The starting design was a 94-residue helical minibinder against a nucleotidyltransferase domain-containing protein from Actinomycetota. All structures and binding effects described here were computed, and none was measured.

Target sequence: MTTPADAVARRLRERDELIRQVRRWSNGLDAALKVRDVVVFGSVARGDFHAASDVDVLVVALCLPDHPHERLAALGDYPARVEPVVWTAAEYAAQLARSNPIALEVQHDGVWLLGEPPLGNRG

Starting design: MPTLQEKLLELAKKINNAKDFFEVLPEMYKVLIDYLKKGLPTYLKVQVFFAFLEIIFDVIAKDPNLTPEEREELEKKRKESREFRDKVLALFEQ

Folding the sequences together gives this model.
């Protein structure tokens, strides 16, 4: 029987590994995009994910194509489990002001791999 | 000073069955309350604390030796845990 301590420890290791995979990928993002923020959010950030869960990632960049599917292509190859959301800095500010659910999740649940939360959510 | 998650894991090592969990759970809450009084955890760290508690509830719920009485008590404590989580998280809203 799996013990409670073993289950908690395994979840922590799995979360850390998924976050490390995103960090490694984000370090290789095209410099021309001028990426400002990379934030893991959603169930992986919270620790309540399942083995098949996607890794939700917000990428905020200054130099993005206008069309959404061109933005995903601009990220290049990303890990198979990563589900990116790609916004300009202006779009992120607007979505936060409009209480967009993704923006709120990033603010509350975000693990900031690059950049800092706009409201000082640290710790 | 150990993190909130390190303290939770340390306490989780004392749990092998429902009886252990019912005895340890108040101590886990006391640790969270003590850390909150010191201003130490962020919103996310509180969410992770309760996510780890849910893991423990799930493991104990799957114990084949769990009696019907223990299952009823476990579900009561799980509901209380979720209510407490909601109250604690509300403290972080301006």
């Amino acid at each position: 029987m799996t013990t409670p301590a073993d289950a908690v420890a395994r979840r922590l290791r799995e979360r850390d590994e998924l976050i490390r995979q995103v960090r490694r990928w984000s370090n290789g993002l095209d410099a021309a995009l001028k990426v400002r923020d990379v934030v893991v959010f959603g169930s992986v950030a919270r620790g309540d994910f399942h083995a098949a869960s996607d890794v939700d990632v917000l990428v905020v960049a200054l130099c993005l194509p206008d069309h959404p599917h061109e933005r995903l292509a601009a990220l290049g190859d990303y890990p198979a489990r990563v589900e990116p959301v790609v916004w300009t800095a202006a779009e992120y500010a607007a979505q936060l002001a409009r209480s967009n659910p993704i923006a709120l999740e990033v603010q509350h649940d975000g693990v900031w791999l690059l950049g800092e939360p706009p409201l000082g959510n640290r710790g | 000073m150990p993190t909130l998650q390190e303290k939770l894991l340390e306490l989780a090592k004392k749990i092998n069955n429902a009886k252990d969990f019912f005895e340890v759970l108040p101590e886990m809450y006391k640790v969270l309350i003590d850390y909150l009084k010191k201003g130490l955890p962020t919103y996310l760290k509180v969410q992770v604390f309760f996510a780890f508690l849910e893991i423990i509830f799930d493991v104990i719920a799957k114990d084949p030796n769990l009696t019907p009485e223990e299952r009823e008590e476990l579900e009561k404590k799980r509901k209380e845990s979720r209510e407490f989580r909601d109250k604690v998280l509300a403290l972080f809203e301006q």

The binder's first and third helices lay against the target's N-terminal helix. Binder L8, L9, A12, K13 and I15 covered target P4, A5, V8 and A9, while binder F52, I55, I56, V59 and I60 lined the stretch from target T3 to L12. Binder Q47, V48 and A51 met target R46 and D48, and binder Y43 and L44 rested on target H108 and D109. At the edges, binder T42 and D63 reached the target's two ends.

## Round 1: A12L, V59H, D63V

The takeaway for A12L, V59H and D63V was that predicted binding deteriorated sharply. Binder A12 had faced target A5, V59 had covered target T3 and P4, and D63 had met target M1. The variant had no reliable placement. Crowding by leucine or a polar histidine against proline could have contributed, but the replacements were not separated.

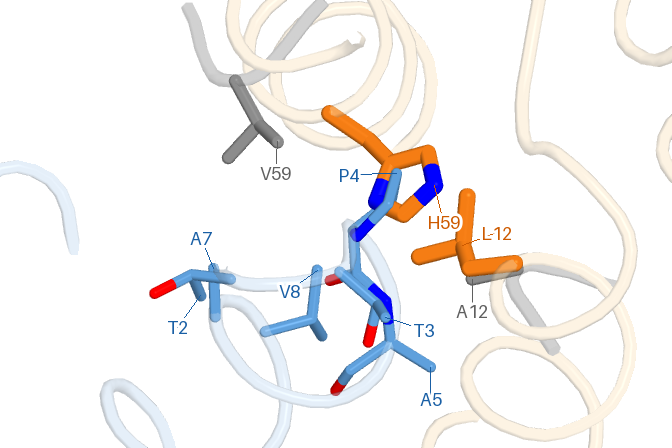
V59H and A12L overlaid on the earlier complex near target T3, P4 and A5, with old side chains gray, new ones orange and target residues blue. Each close-up shows one of several predicted models, with close polar atoms joined by dashes; the text counts only contacts that most of the models share.

## Round 2: L9D, T42I

With L9D and T42I, the target was predicted to be held far more weakly, and no dependable complex emerged. Binder L9 had covered target A5, V8 and A9, and T42 had touched target G123. Aspartate is costly to bury against such a nonpolar patch, although T42I may have shared the blame.

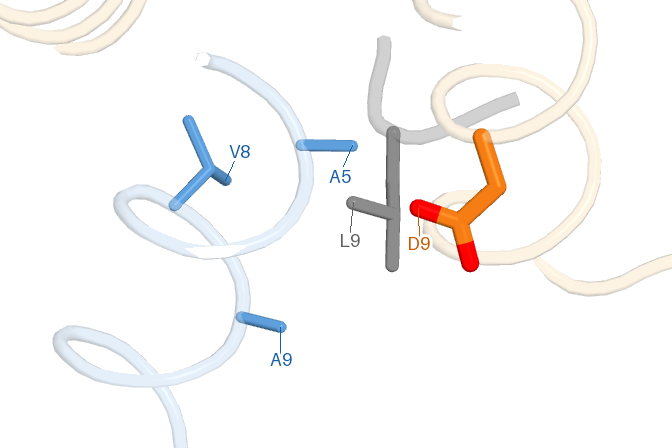
L9D overlaid on the earlier complex beside target A5, V8 and A9.

## Round 3: T42N, Y43R

Carrying T42N and Y43R, the binder was expected to bind much more loosely. Target G123 had been the partner of binder T42, and target H108 that of Y43. Trading an aromatic ring for a flexible, charged chain may have cost packing against that histidine, but the new arrangement was too uncertain to tell.

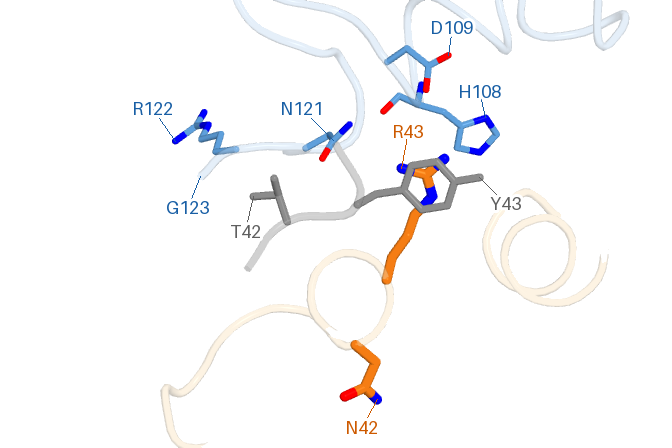
Y43R and T42N overlaid on the earlier complex near target H108, D109 and G123.

## Round 4: K13E, V48L, D63H

Under K13E, V48L and D63H, computed affinity went down steeply. The original residues had touched target A5, R46 and M1, respectively. A charge reversal, a longer helix side chain and a new loop residue arrived together, and without a trustworthy complex the cause stayed open.

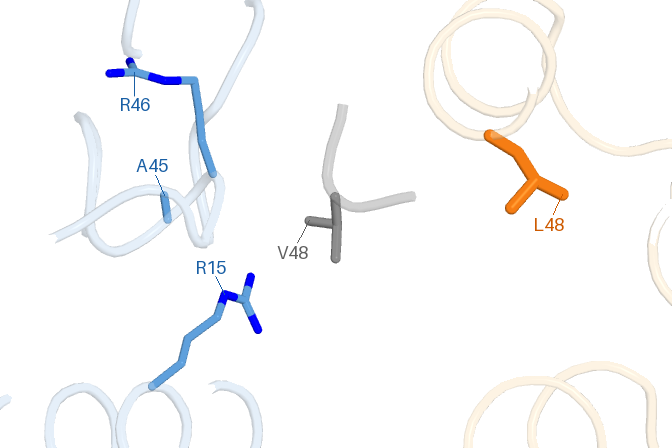
V48L overlaid on the earlier complex beside target R15, A45 and R46.

## Round 5: N16F, D63W

The binder was changed by N16F and D63W, and a large predicted impairment followed. Binder N16 had made no lasting contact, and D63 had reached only target M1. Both replacements put large aromatic groups into polar loop positions, possibly with little to bury them against. The variant found no convincing placement.

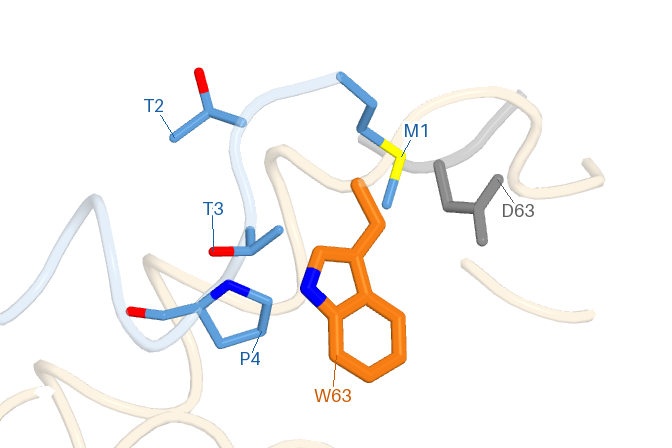
D63W overlaid on the earlier complex near target M1 through P4.

## Round 6: A51W, F52W, I55L

For A51W, F52W and I55L, the takeaway was much poorer modelled binding. Binder A51 had sat against target D48, F52 against target V8, R11 and L12, and I55 against target A7 and R11. Two adjacent tryptophans may have overfilled the middle of the interface, though no credible complex was available to confirm it.

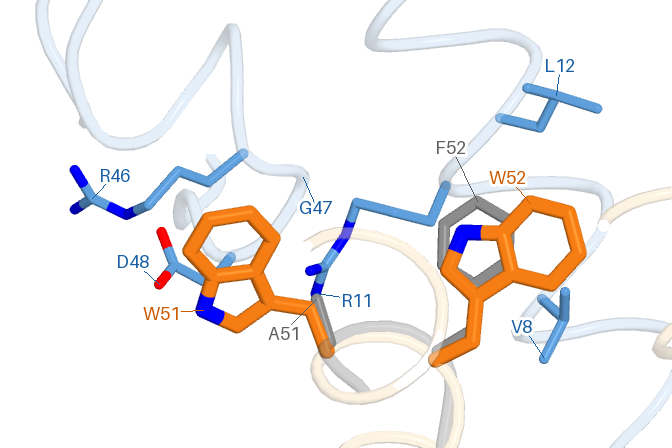
A51W and F52W overlaid on the earlier complex near target V8, R11, L12 and D48.

## Round 7: L8F

With L8F adopted, the target was predicted to be held more tightly. Phenylalanine kept the leucine's contact with target V8, and its broader face may have covered that valine better. The first helix also seemed to resettle: binder Q5 gained target L12, while binder L9 and K13 left target A5. This variant became the running best.

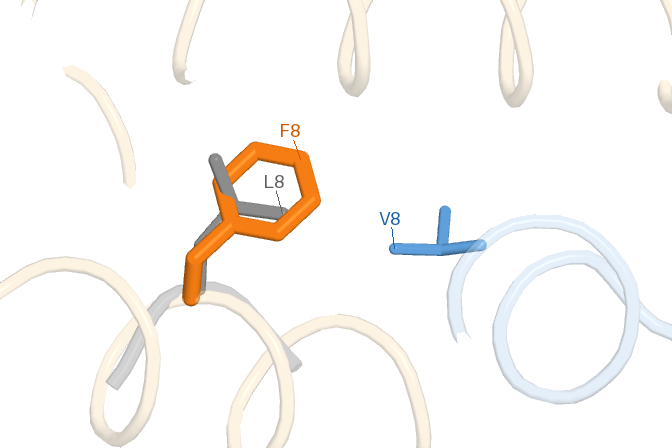
L8F beside target V8.

## Round 8: A51R

Once A51R was introduced, the binder was expected to bind more loosely. Alanine had fitted against target G47 and D48. Arginine formed a salt bridge with D48 but lost G47 and brought its positive charge close to target R46. Repulsion and the lost close fit probably outweighed the new pairing, and alanine stayed.

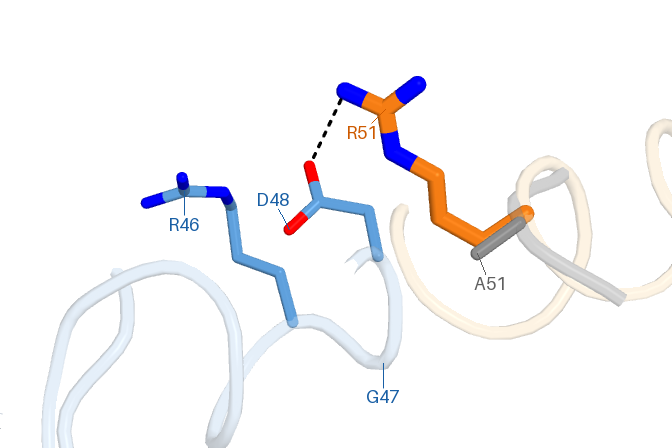
A51R beside target R46, G47 and D48.

## Round 9: I15W, I55Y

Under I15W and I55Y, predicted affinity fell a long way, leaving no well-defined complex. Binder I15 had rested on target P4, and I55 had spanned target A7, V8 and R11. The larger rings may not have fitted where isoleucines sat close to the target helix, but neither was tested alone.

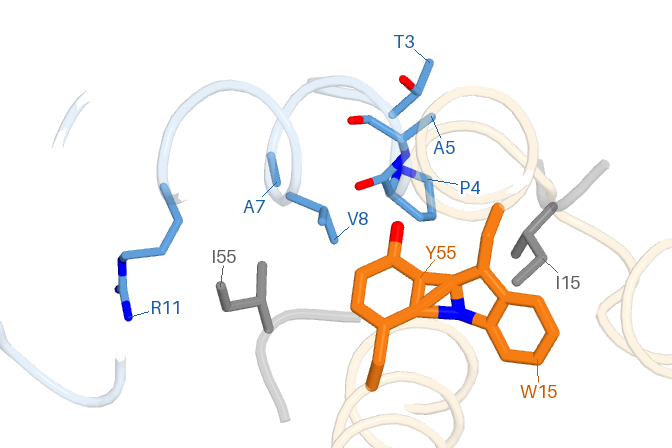
I55Y and I15W overlaid on the earlier complex near target P4, A7, V8 and R11.

## Round 10: L9A, V59A

L9A and V59A were made together, and what followed was a severe impairment in computed binding. Binder L9 had been touching target V8, and V59 target P4. Shortening both presumably removed nonpolar cover from the target helix, although the variant could not be placed reliably.

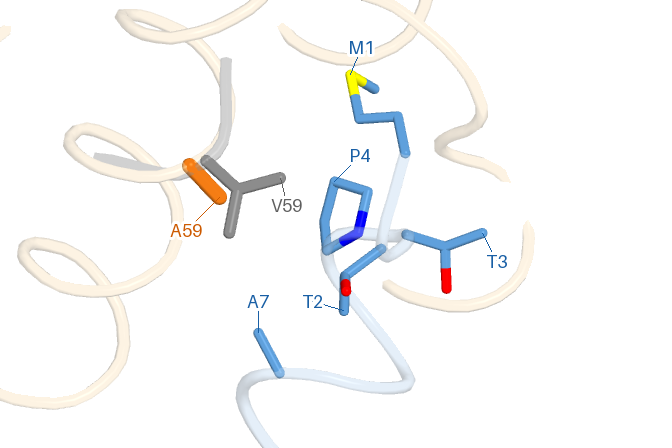
V59A overlaid on the earlier complex near target P4 and A7.

## Round 11: D63L

The takeaway for D63L was a steep deterioration in predicted binding. The aspartate had only grazed target M1, so its contacts did not explain why the leucine variant lacked a dependable placement. Aspartate may have supported the binder's own loop, which would fit the losses in variants carrying valine, histidine or tryptophan there.

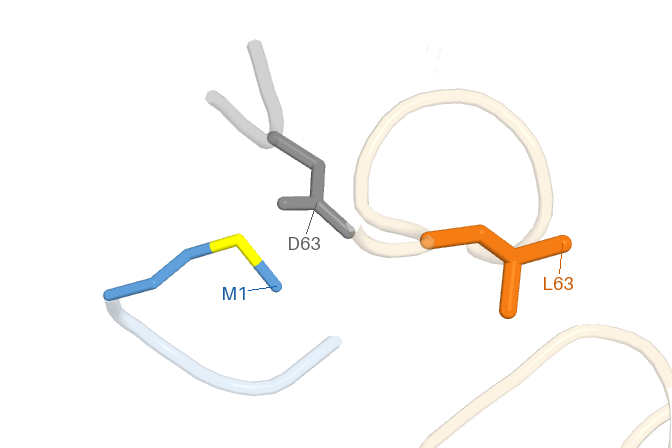
D63L overlaid on the earlier complex beside target M1.

## Round 12: Y43H, V59I

With Y43H and V59I adopted, the target was modelled as held far more tightly. Histidine kept the tyrosine's contact with target H108 and added a hydrogen bond to target D109, which also gained one from the backbone of binder L44. The smaller ring may have allowed a closer approach. At the other end of the helix, isoleucine kept target P4 and extended to target A7. Either replacement could have driven the gain, and both entered the running best.

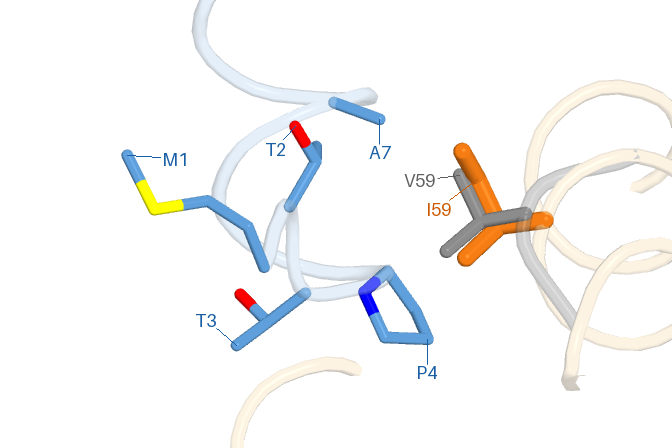
V59I beside target P4 and A7.

## Round 13: A51S, I60F

The A51S and I60F variant was predicted to bind more loosely. Serine kept target G47 and D48 and hydrogen-bonded to the backbone of target R46, while phenylalanine made fuller contact with target P4 than isoleucine had. However, binder Q5 lost target L12 and binder I59 lost target A7. The local gains may have disturbed the wider fit, and neither replacement was kept.

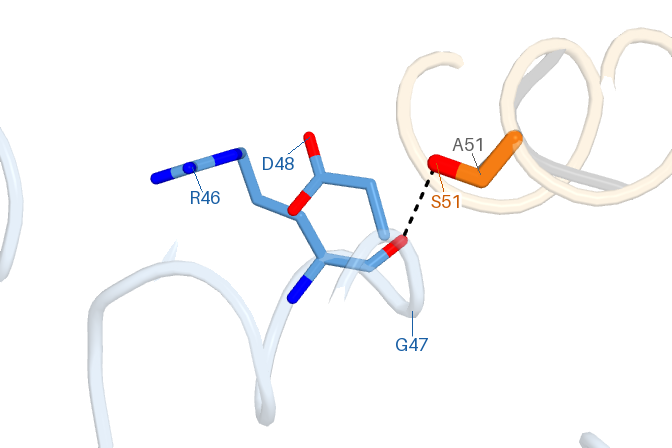
A51S beside target R46, G47 and D48.

## Round 14: F52S

Under F52S, computed affinity dropped heavily. Phenylalanine had bridged target V8, R11 and L12, whereas serine only brushed V8 and L12. The binder shifted, and both Q47 and the L44 backbone lost their hydrogen bonds to target D109. In this background, the ring apparently helped hold the third helix in position.

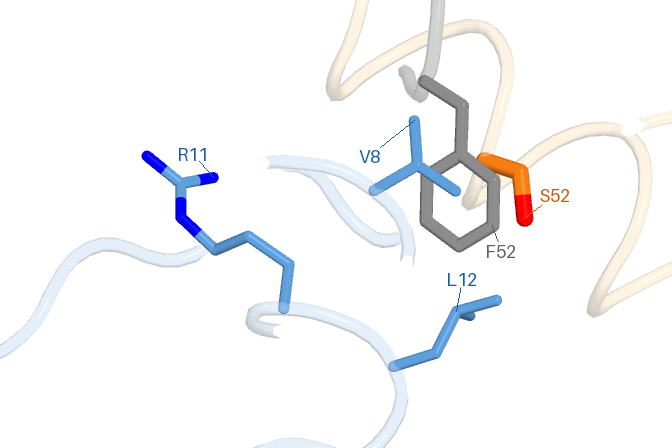
F52S beside target V8, R11 and L12.

## Round 15: K30A, V48I, F52S

The binder was changed by K30A, V48I and F52S, and predicted binding was enhanced. Binder position 30, on the second helix, made no steady target contact before or after. Where V48 had leaned on target R46, isoleucine lightly touched target L12, R15, A45 and R46. S52 now sat against target V8, and the hydrogen bonds to target D109 survived.

Since F52S alone had been damaging, its companions evidently changed its effect. Isoleucine may have partly filled the space left by the ring, but such light contacts did not fully explain the gain, and K30A could have acted indirectly. All three joined the running best.

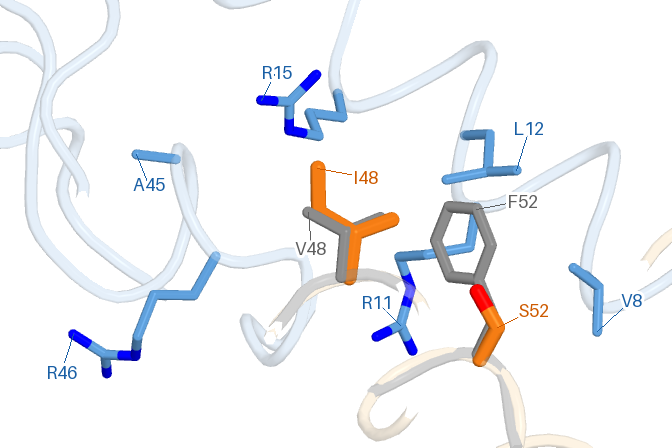
F52S and V48I near target V8, L12, R15 and R46.

## Round 16: F8L, H43Y, I59V

The takeaway for F8L, H43Y and I59V, which restored three starting residues, was far weaker predicted binding. Leucine scarcely reached target V8, and valine kept target P4 but lost A7. Tyrosine still met target H108, but its hydrogen bond to D109 was gone, as were binder L44's contacts with that aspartate. This supported F8, H43 and I59 as a set, and they were retained.

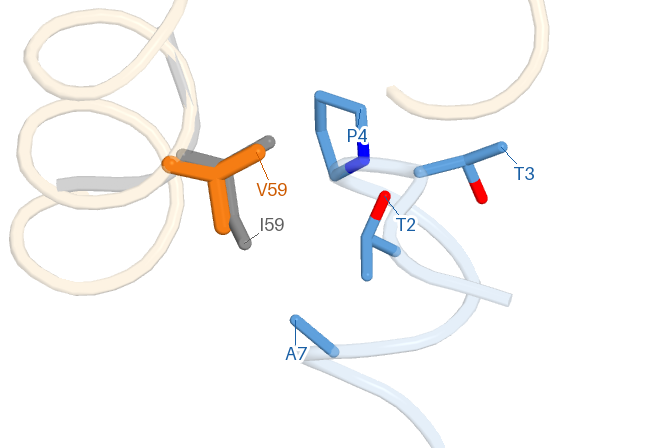
I59V beside target P4 and A7.

## The best design and what the target wants

The best design came from round 15 and carried L8F, K30A, Y43H, V48I, F52S and V59I. Its interface was modelled with confidence, and its predicted binding was far better than at the start.

Final design: MPTLQEKFLELAKKINNAKDFFEVLPEMYAVLIDYLKKGLPTHLKVQIFFASLEIIFDIIAKDPNLTPEEREELEKKRKESREFRDKVLALFEQ

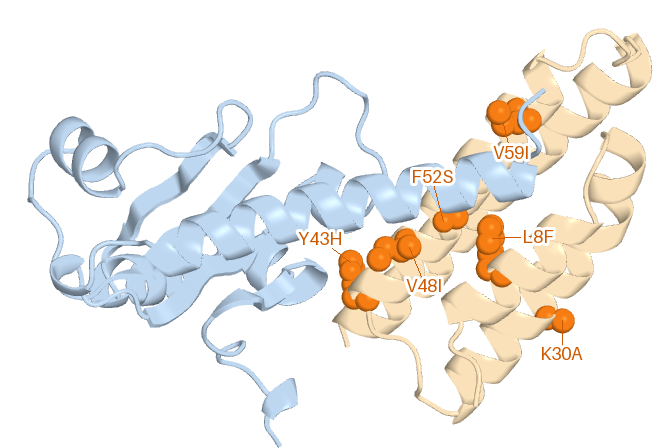
The whole final complex, with the target pale blue, the binder pale orange and side chains that differ from the start as orange spheres.

The predictions favored nonpolar cover over target P4, A5, A7 and V8, supplied by phenylalanine at binder position 8, leucine at 9, alanine at 12 and isoleucines at 15, 55, 56 and 59. They also favored hydrogen bonds to target D109, from binder H43, Q47 and the L44 backbone. Between these sites, a small alanine at binder position 51 suited target G47 and D48. Binder position 52 needed its aromatic ring unless serine came with V48I and K30A.

The predictions argued against placing a positive charge at binder position 51 near target R46, and against replacing binder D63. Variants that added tryptophans, or that charged or trimmed the nonpolar face, also fared badly, though those replacements were tested only in combinations.